The target was a luciferase domain-containing protein from Bacteroidota, possibly a single domain of it: MKLEITNEIENIILQWKETSATDGDFGLREFLFRGKEIGHIHSNGELDISFGNKLTKMLLSQNLVQQHLYVPETSITYKVSSEEQIPFAISLLRFSYILVLKKFCENDKQSITIFETELIKLPKSLSSIYLNIK

The starting binder was a 118-residue nanobody, numbered here sequentially along its chain: EVQLVESGGGLVQPGGSLRLSCTASGMTSDDNFMGWYRQAPGNQRELAATIYNEVLAIYADSVKGRFTISRDKNTVYLQMNSLKPEDTAVYYCHLLLKSRSGRVYRYWGQGTQVTVSS

Modelled complex:
């Protein structure tokens, strides 16, 4: 069931340092790190993440995600229809989490340690994209 | 079995330089961070510098511009310039290794003392 998939994703995300989840309108579930949204999932299983223009283009070229219907230049959609898709959904959220972490690394020793640990957990397809964005 | 062999510590005057090295053996993957954490008396162990593969170097703010991390395959080097008394610590080689199965393992060296004294 899609609600069970959404709850499983949330349970995993909430184990990450300084994350939270909030309900949005119409059954939307938002995931946040230090108050910054790292992604949200709709009741139909569509995971939406804002990566900005450059990273959205790079992710789409991998044919692993879809453009966001309403904000196609800066956001992706990944539809989670089965349990087998949960690991990649988590990886996309981890990538977004890492991008926010990076912004804090100059001012926070704990963020640097978390960043190291989280970056190495990414699958190669995503970590290679990160390493190439300069 | 992964083993870390480190060297290069010692006693130096303020403003001096030291170069640490650490060689990892028994690694089963090239997907890893290698670097150094340091621990001064009475403090917790903290990151000094680390490098992912040979591409992405990360430094603590307290050492930026003075320390340079570099790497040749399984050996990592830390060039420490303009050393200050505050850099006095035990420096531990650190390896964060992702296996082929995707598991992440953490390894520590035995530590090498760096002492900066006037």
């Amino acid at each position: 069931m899609k609600l069970e998939i959404t709850n499983e994703i949330e349970n995993i995300i909430l184990q990450w340092k300084e994350t939270s989840a909030t309900d949005g309108d119409f059954g939307l579930r938002e995931f946040l790190f230090r108050g910054k949204e790292i992604g949200h999932i709709h009741s139909n299983g569509e995971l939406d993440i804002s990566f900005g223009n450059k990273l959205t283009k790079m992710l789409l070229s991998q044919n692993l995600v879809q453009q966001h219907l309403y904000v196609p230049e800066t956001s992706i959609t990944y539809k989670v229809s089965s349990e087998e898709q949960i690991p990649f959904a988590i990886s996309l959220l981890r990538f977004s989490y890492i991008l926010v972490l990076k912004k804090f690394c100059e001012n926070d020793k704990q963020s640097i340690t978390i960043f190291e640990t989280e970056l190495i957990k990414l699958p190669k397809s995503l970590s290679s994209i990160y390493l190439n964005i300069k | 079995e992964v083993q870390l062999v480190e060297s290069g510590g010692g006693l130096v005057q303020p403003g001096g330089s030291l170069r640490l090295s650490c060689t990892a053996s028994g690694m089963t993957s090239d997907d890893n961070f290698m670097g150094w954490y340091r621990q001064a008396p009475g403090n917790q162990r903290e990151l000094a510098a680390t490098i992912y593969n040979e591409v992405l170097a990360i430094y603590a703010d307290s050492v930026k511009g003075r320390f340079t991390i570099s790497r040749d395959k399984n050996t990592v080097y830390l060039q420490m310039n303009s050393l200050k008394p505050e850099d006095t610590a035990v420096y531990y080689c650190h390896l964060l290794l992702k296996s082929r199965s995707g598991r992440v393992y953490r390894y520590w060296g035995q530590g090498t003392q760096v002492t900066v004294s006037s």

The site was largely helical. The nanobody's three binding loops (CDR1, CDR2 and CDR3) and nearby framework covered the target's hydrophobic Ile112, Phe115, Leu119, Ile120 and Leu131, together with Glu116 and Thr117. Each step altered the best design so far, termed the template. All structures and binding outcomes were computational estimates, and none was measured.

## Step 1: p.Phe33Tyr

Relative to the template, p.Phe33Tyr was predicted to bind far worse. In CDR1, Phe33 had rested against the target's Glu116, Leu119 and Ile120, but the variant could not be placed reliably. The added hydroxyl may have been too bulky or too polar for this mostly hydrophobic spot.

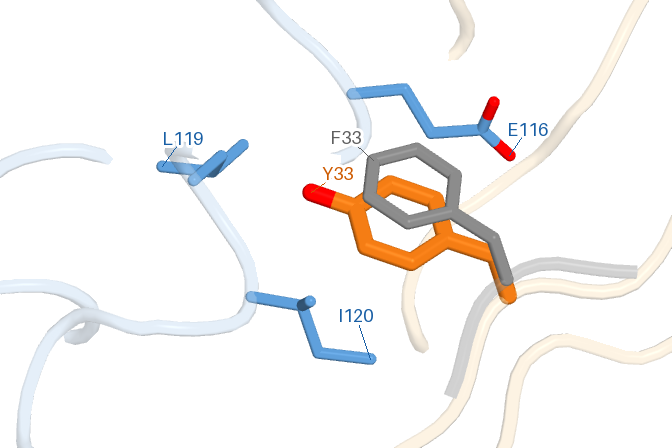
The p.Phe33Tyr change beside target Glu116, Leu119 and Ile120, with the old side chain in gray, the new one in orange and target residues in blue. The close-ups each come from a single predicted structure, whose polar contacts are dashed; the discussion ignores those that don't recur across predictions.

## Step 2: p.Leu56Ala

The model estimated that p.Leu56Ala greatly diminished binding. Leu56, in CDR2, had lain against target Leu131, and no dependable complex emerged without it. A methyl group was probably too short to engage this surface.

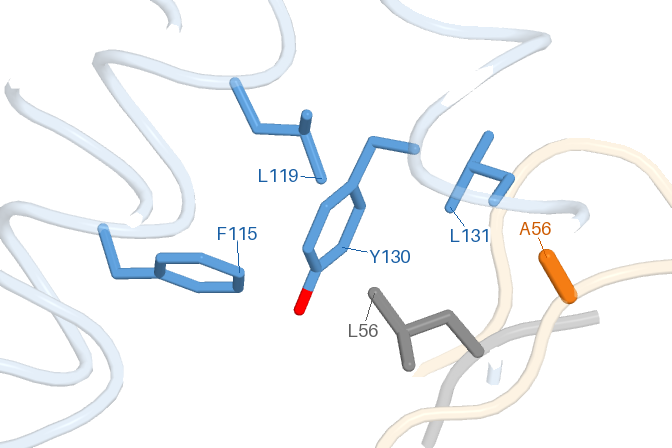
The p.Leu56Ala change with target Phe115, Leu119, Tyr130 and Leu131.

## Step 3: p.Leu96Asn

Introducing p.Leu96Asn sharply decreased predicted affinity. This CDR3 leucine had touched target Glu116 and Ile120, whereas the variant's position was uncertain. A polar amide was presumably a poor replacement for hydrocarbon beside Ile120.

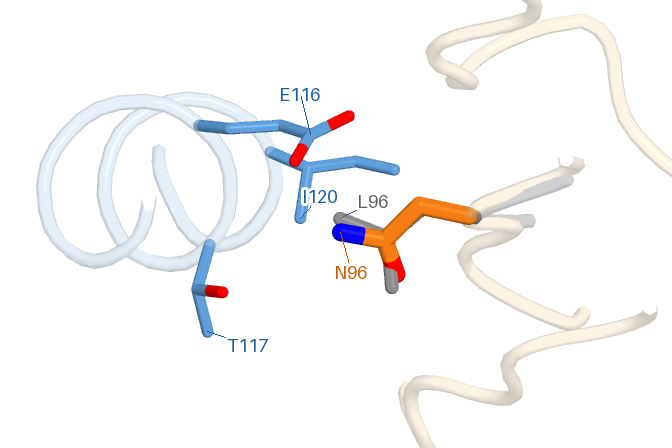
The p.Leu96Asn change with target Glu116, Thr117 and Ile120.

## Step 4: p.Phe33Tyr/p.Arg106Asn

Binding was computed for p.Phe33Tyr/p.Arg106Asn, which hurt it badly. The binder's Arg106, in CDR3, had hydrogen-bonded to target Thr117, a reach that asparagine might lack. No reliable arrangement was found, but Tyr33 alone had done the same, so the arginine's contribution remained unknown.

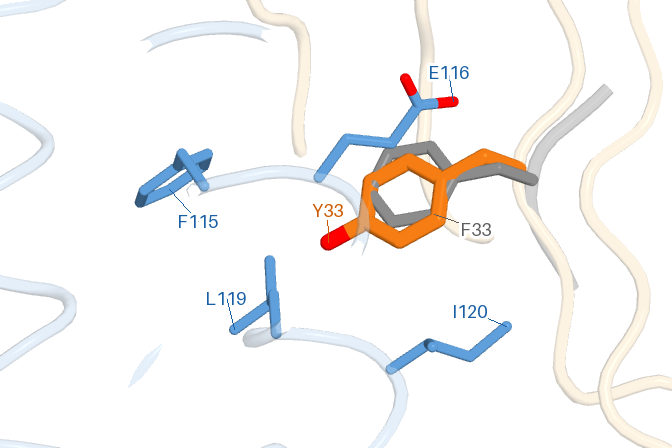
The p.Phe33Tyr change of this pair with target Phe115, Glu116, Leu119 and Ile120.

## Step 5: p.Leu56Ile

The p.Leu56Ile variant was, as modelled, a weaker binder. Ile56 kept the contact with target Leu131 and added Tyr130. Binder Tyr52 and Ile58 gained contacts with target Leu119 and Ile112, respectively, while Phe33 lost Ile120. Branching nearer the backbone may have shifted the fit, although the contacts did not clearly explain the decline.

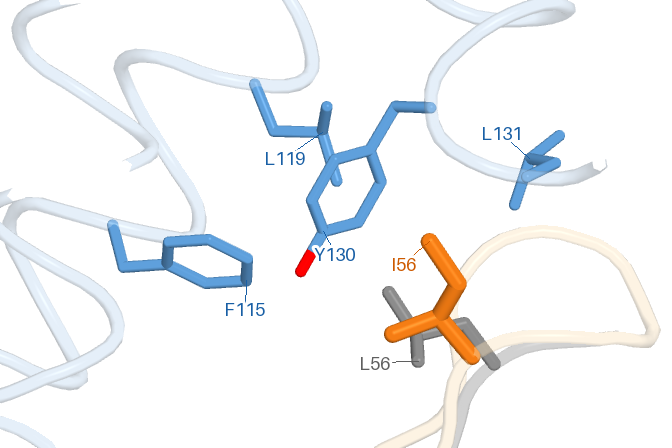
The p.Leu56Ile change with target Phe115, Leu119, Tyr130 and Leu131.

## Step 6: p.Phe33Tyr/p.Lys98Leu

The binder bearing p.Phe33Tyr/p.Lys98Leu was expected to engage the target much less tightly than the template. Lys98, in CDR3, had lain on target Ile120 and hydrogen-bonded to the backbone of Ile120, Lys121 and Leu122, bonds that a leucine side chain cannot make. The complex was unresolved, although Tyr33 could again have been responsible.

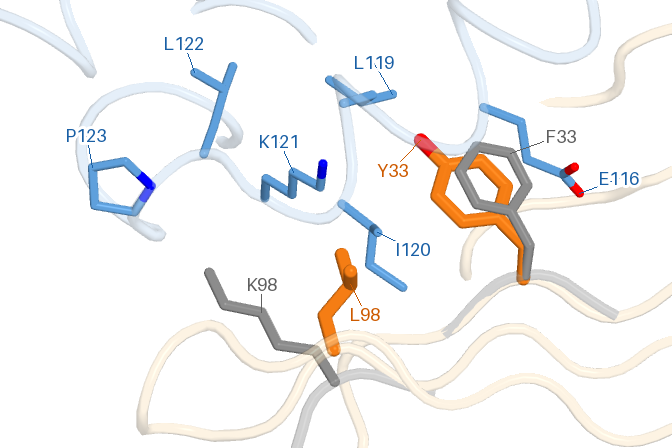
The p.Phe33Tyr/p.Lys98Leu variant overlaid on the template's pose, with target Glu116 and Leu119 to Pro123.

## Step 7: p.Leu56Glu/p.Leu97Phe

Compared with the template, p.Leu56Glu/p.Leu97Phe was predicted to bind better, and it became the new template. Glu56 gave up target Leu131 but formed a salt bridge with Lys102, and both hydrogen-bonded to and rested on Tyr130. Residue 97, in CDR3, only grazed target Ile120 before and after. Elsewhere, binder Tyr52 reached target Leu119 and Lys64 paired with target Glu106, while Phe33 lost Ile120. The contacts pointed to the glutamate, which suited these polar partners, but the two changes were not separated.

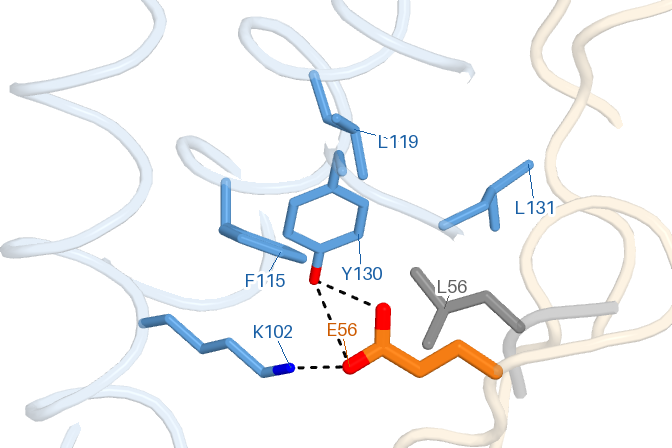
The p.Leu56Glu change with target Lys102, Phe115, Leu119, Tyr130 and Leu131.

## Step 8: p.Asp31Ser/p.Leu96Trp

By the model's estimate, p.Asp31Ser/p.Leu96Trp severely diminished binding. Asp31, in CDR1, had hydrogen-bonded to target Ser127, and Leu96 had fitted against Glu116 and Ile120. The variant had no trustworthy placement. Serine may have fallen short of its partner, or tryptophan may have crowded the target helix.

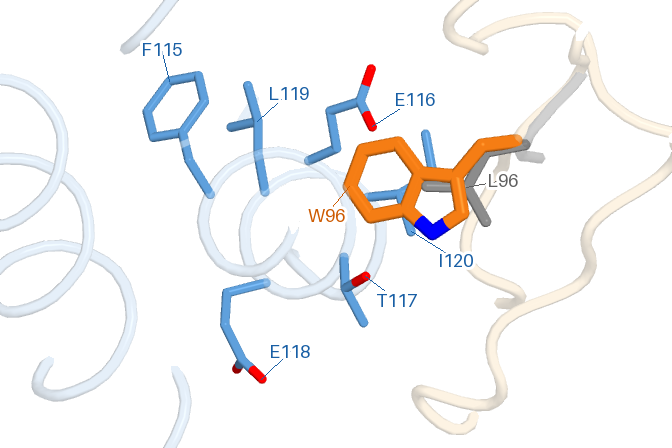
The p.Leu96Trp change, with the variant overlaid on the template's pose beside target Phe115 to Ile120.

## Step 9: p.Tyr52Leu/p.Lys98Arg

Introducing p.Tyr52Leu/p.Lys98Arg greatly decreased computed affinity. In CDR2, Tyr52 had spanned target Leu119, Tyr130 and Leu131, of which leucine retained only Leu119. Arg98 reproduced the lysine's contacts. Binder Phe33 exchanged target Glu116 for Ile120, Val55 lost Leu131, and the salt bridge to target Lys124 passed from Asp30 to Asp31. Loss of the broad aromatic ring was the likelier cause, though it was not isolated.

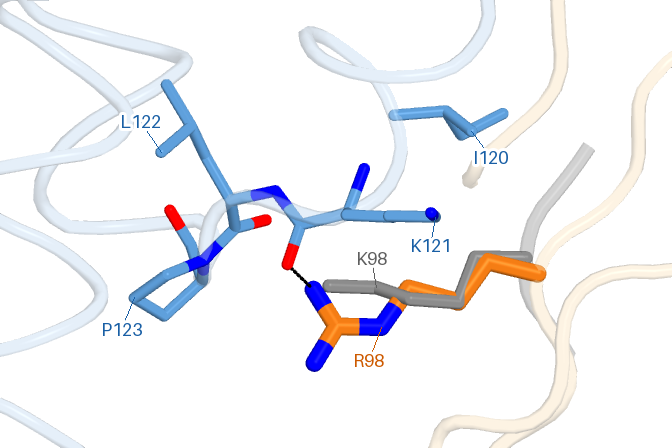
The p.Lys98Arg change with target Ile120, Lys121, Leu122 and Pro123.

## Step 10: p.Lys98Leu/p.Arg106Ser

Binding was modelled for p.Lys98Leu/p.Arg106Ser, which hurt it considerably and left the complex ill defined. The pair removed two positive charges from CDR3, along with the groups that had bonded to target Thr117 and the backbone of Lys121 and Leu122. Either loss, or the branched shape of leucine, might have been responsible.

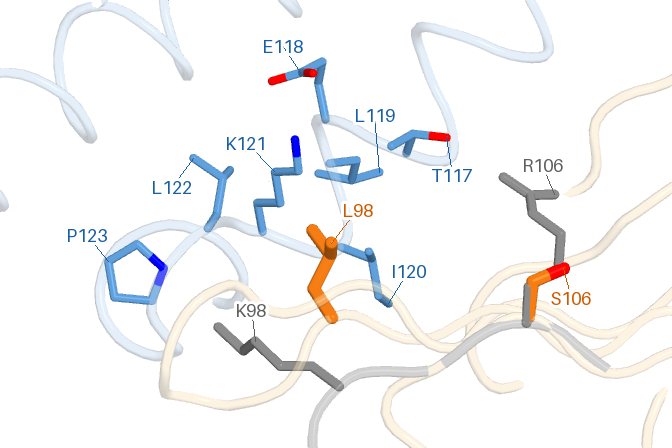
The p.Lys98Leu/p.Arg106Ser variant overlaid on the template's pose, with target Thr117 to Pro123.

## Step 11: p.Thr50His/p.Tyr52Val

In the modelling, p.Thr50His/p.Tyr52Val appeared to be a much weaker binder. Thr50, in CDR2, had touched and hydrogen-bonded to target Glu116, while Tyr52 had covered Leu119, Tyr130 and Leu131. No credible placement was obtained. Histidine may have been too large for the first position, or valine too small for the second.

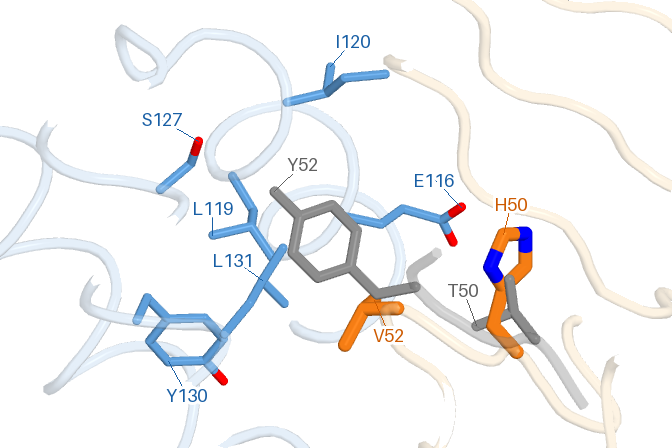
The p.Thr50His/p.Tyr52Val changes with target Glu116, Leu119, Ile120, Ser127, Tyr130 and Leu131.

## Step 12: p.Tyr52Phe

The binder bearing p.Tyr52Phe was predicted to engage the target more tightly than the template, and replaced it. Phe52 retained target Leu119, Tyr130 and Leu131 and added Ile120, while Asp31 took over the salt bridge to target Lys124 from Asp30. Removing the hydroxyl probably let the ring settle better into this hydrophobic patch, without sacrificing the breadth that leucine and valine lacked.

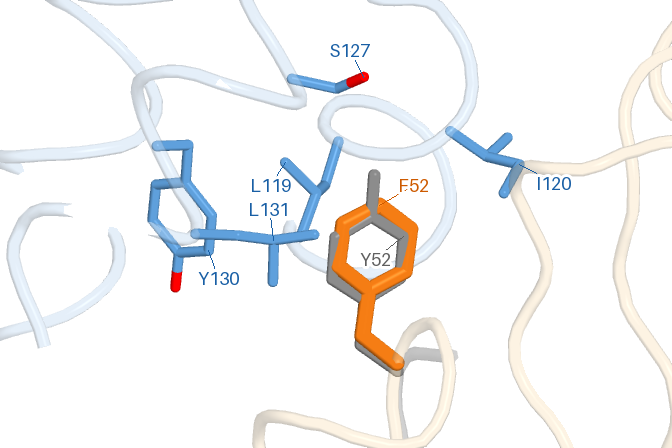
The p.Tyr52Phe change with target Leu119, Ile120, Ser127, Tyr130 and Leu131.

## Step 13: p.Phe33Asp

Relative to the template, p.Phe33Asp was expected to bind far worse, and the variant found no well-supported position. Phe33 had lain against target Glu116 and Leu119. Aspartate would have removed that nonpolar cover and brought a negative charge close to the glutamate.

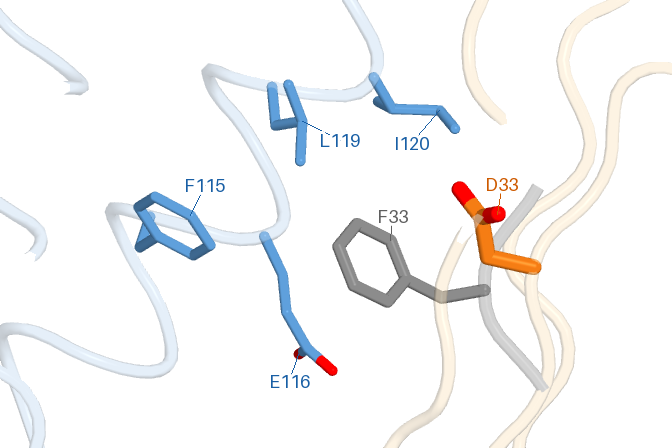
The p.Phe33Asp variant overlaid on the template's pose, with target Phe115, Glu116, Leu119 and Ile120.

## Step 14: p.Asp31Ser/p.Phe33Gln

The model estimated that p.Asp31Ser/p.Phe33Gln greatly diminished binding, and gave no dependable complex. Serine could not preserve Asp31's salt bridge to target Lys124, and glutamine put a flexible amide where the ring had met Glu116 and Leu119. The loss matched the other replacements of Phe33, but the serine's share was unknown.

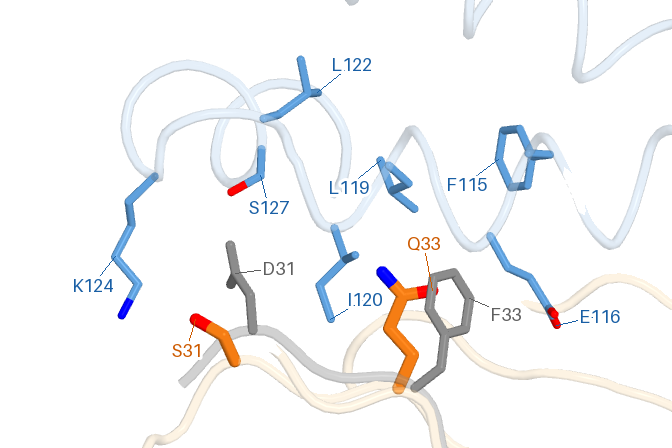
The p.Asp31Ser/p.Phe33Gln changes with target Glu116, Leu119, Ile120, Lys124 and Ser127.

## Step 15: p.Glu56Asn

Introducing p.Glu56Asn markedly decreased predicted affinity. Asn56 still touched target Tyr130 but lost both the hydrogen bond to it and the salt bridge to Lys102. Binder Phe52 also lost target Ile120, although Lys98 gained a bond to that residue's backbone. This single change suggested that the glutamate's charge and reach mattered, and that polarity alone was insufficient.

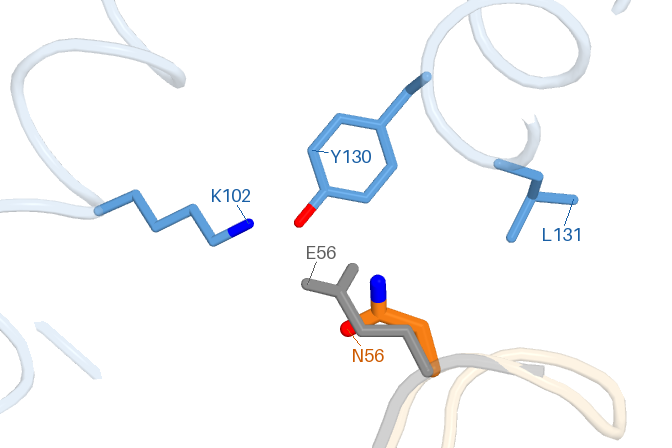
The p.Glu56Asn change with target Lys102, Tyr130 and Leu131.

## Step 16: p.Thr50Ile

Binding was computed for p.Thr50Ile, which hurt it. Ile50 touched target Glu116 but could not hydrogen-bond to it as threonine had. Binder Phe33, Phe52 and Glu56 gained target Ile120, Phe115 and Leu131, respectively, while Asp31 lost Ser127, Phe52 lost Ile120 and Val55 lost Leu131. A larger, nonpolar group beside the carboxylate may have displaced the neighbouring contacts.

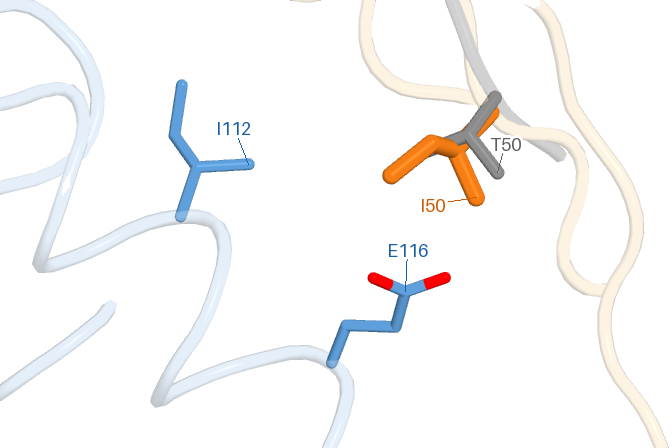
The p.Thr50Ile change with target Ile112 and Glu116.

## Step 17: p.Lys98Ala/p.Arg100Pro

The p.Lys98Ala/p.Arg100Pro variant was modelled as a stronger binder and became the template. Ala98 stayed against target Ile120 and Lys121 without the lysine's hydrogen bonds to the target backbone. Residue 100, also in CDR3, made no persistent contact in either form. Binder Phe33 regained target Ile120 and Ile58 reached Ile112, while Thr50 lost its bond to Glu116. The lost bonds were thus dispensable in this setting. Alanine may have allowed a closer fit, or proline may have stiffened the loop, but neither was tested alone.

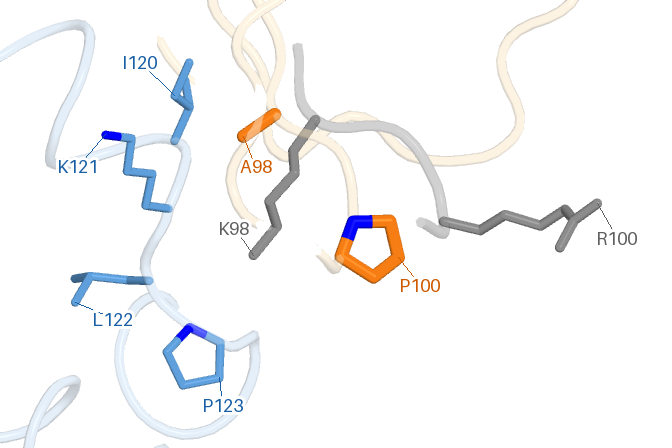
The p.Lys98Ala/p.Arg100Pro changes with target Ile120, Lys121, Leu122 and Pro123.

## The resulting design

The best design overall carried p.Tyr52Phe/p.Leu56Glu/p.Leu97Phe/p.Lys98Ala/p.Arg100Pro. It was predicted, with a confidently modelled interface, to bind far better than the starting nanobody.

Its sequence was: EVQLVESGGGLVQPGGSLRLSCTASGMTSDDNFMGWYRQAPGNQRELAATIFNEVEAIYADSVKGRFTISRDKNTVYLQMNSLKPEDTAVYYCHLLFASPSGRVYRYWGQGTQVTVSS

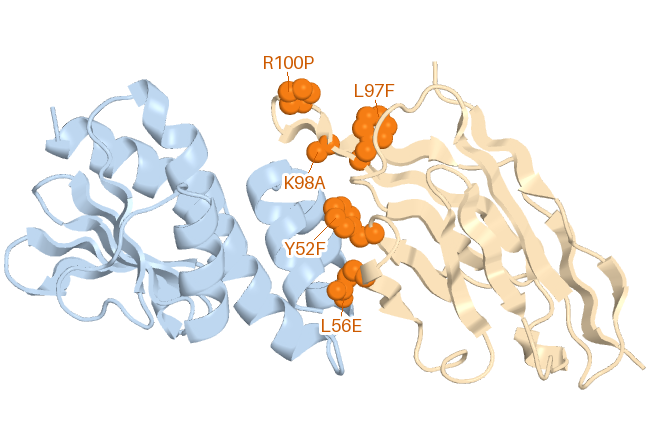
The whole final complex, with the target in pale blue, the binder in pale orange and side chains differing from the start as orange spheres.

## What the target required

The predictions favored a hydrophobic centre on the binder. Phe33 covered target Phe115, Glu116, Leu119 and Ile120, and Phe52 covered Leu119, Ile120 and Leu131, with phenylalanine preferred to tyrosine at both positions. Leu96, Ala98 and Val104 gathered around target Ile120, while Leu47, Ile58 and Val55 extended the nonpolar surface to target Ile112, Phe115 and Leu131.

At the edges, the predictions favored acidic side chains facing the target's lysines. Binder Glu56 joined target Lys102 and Tyr130 and lay against Lys134. Asp31 joined target Lys124 and Ser127, although its value was never isolated. Threonine was preferred to isoleucine at binder position 50, and alanine served at 98 when accompanied by Pro100.

The clearest things to avoid, by these predictions, were polar or charged groups at binder positions 33 and 96, and short side chains at 56. Aliphatic residues at 52, tryptophan at 96, leucine at 98 and replacements of Asp31 or Arg106 also fared poorly, but only in combinations, which left the case against each less certain.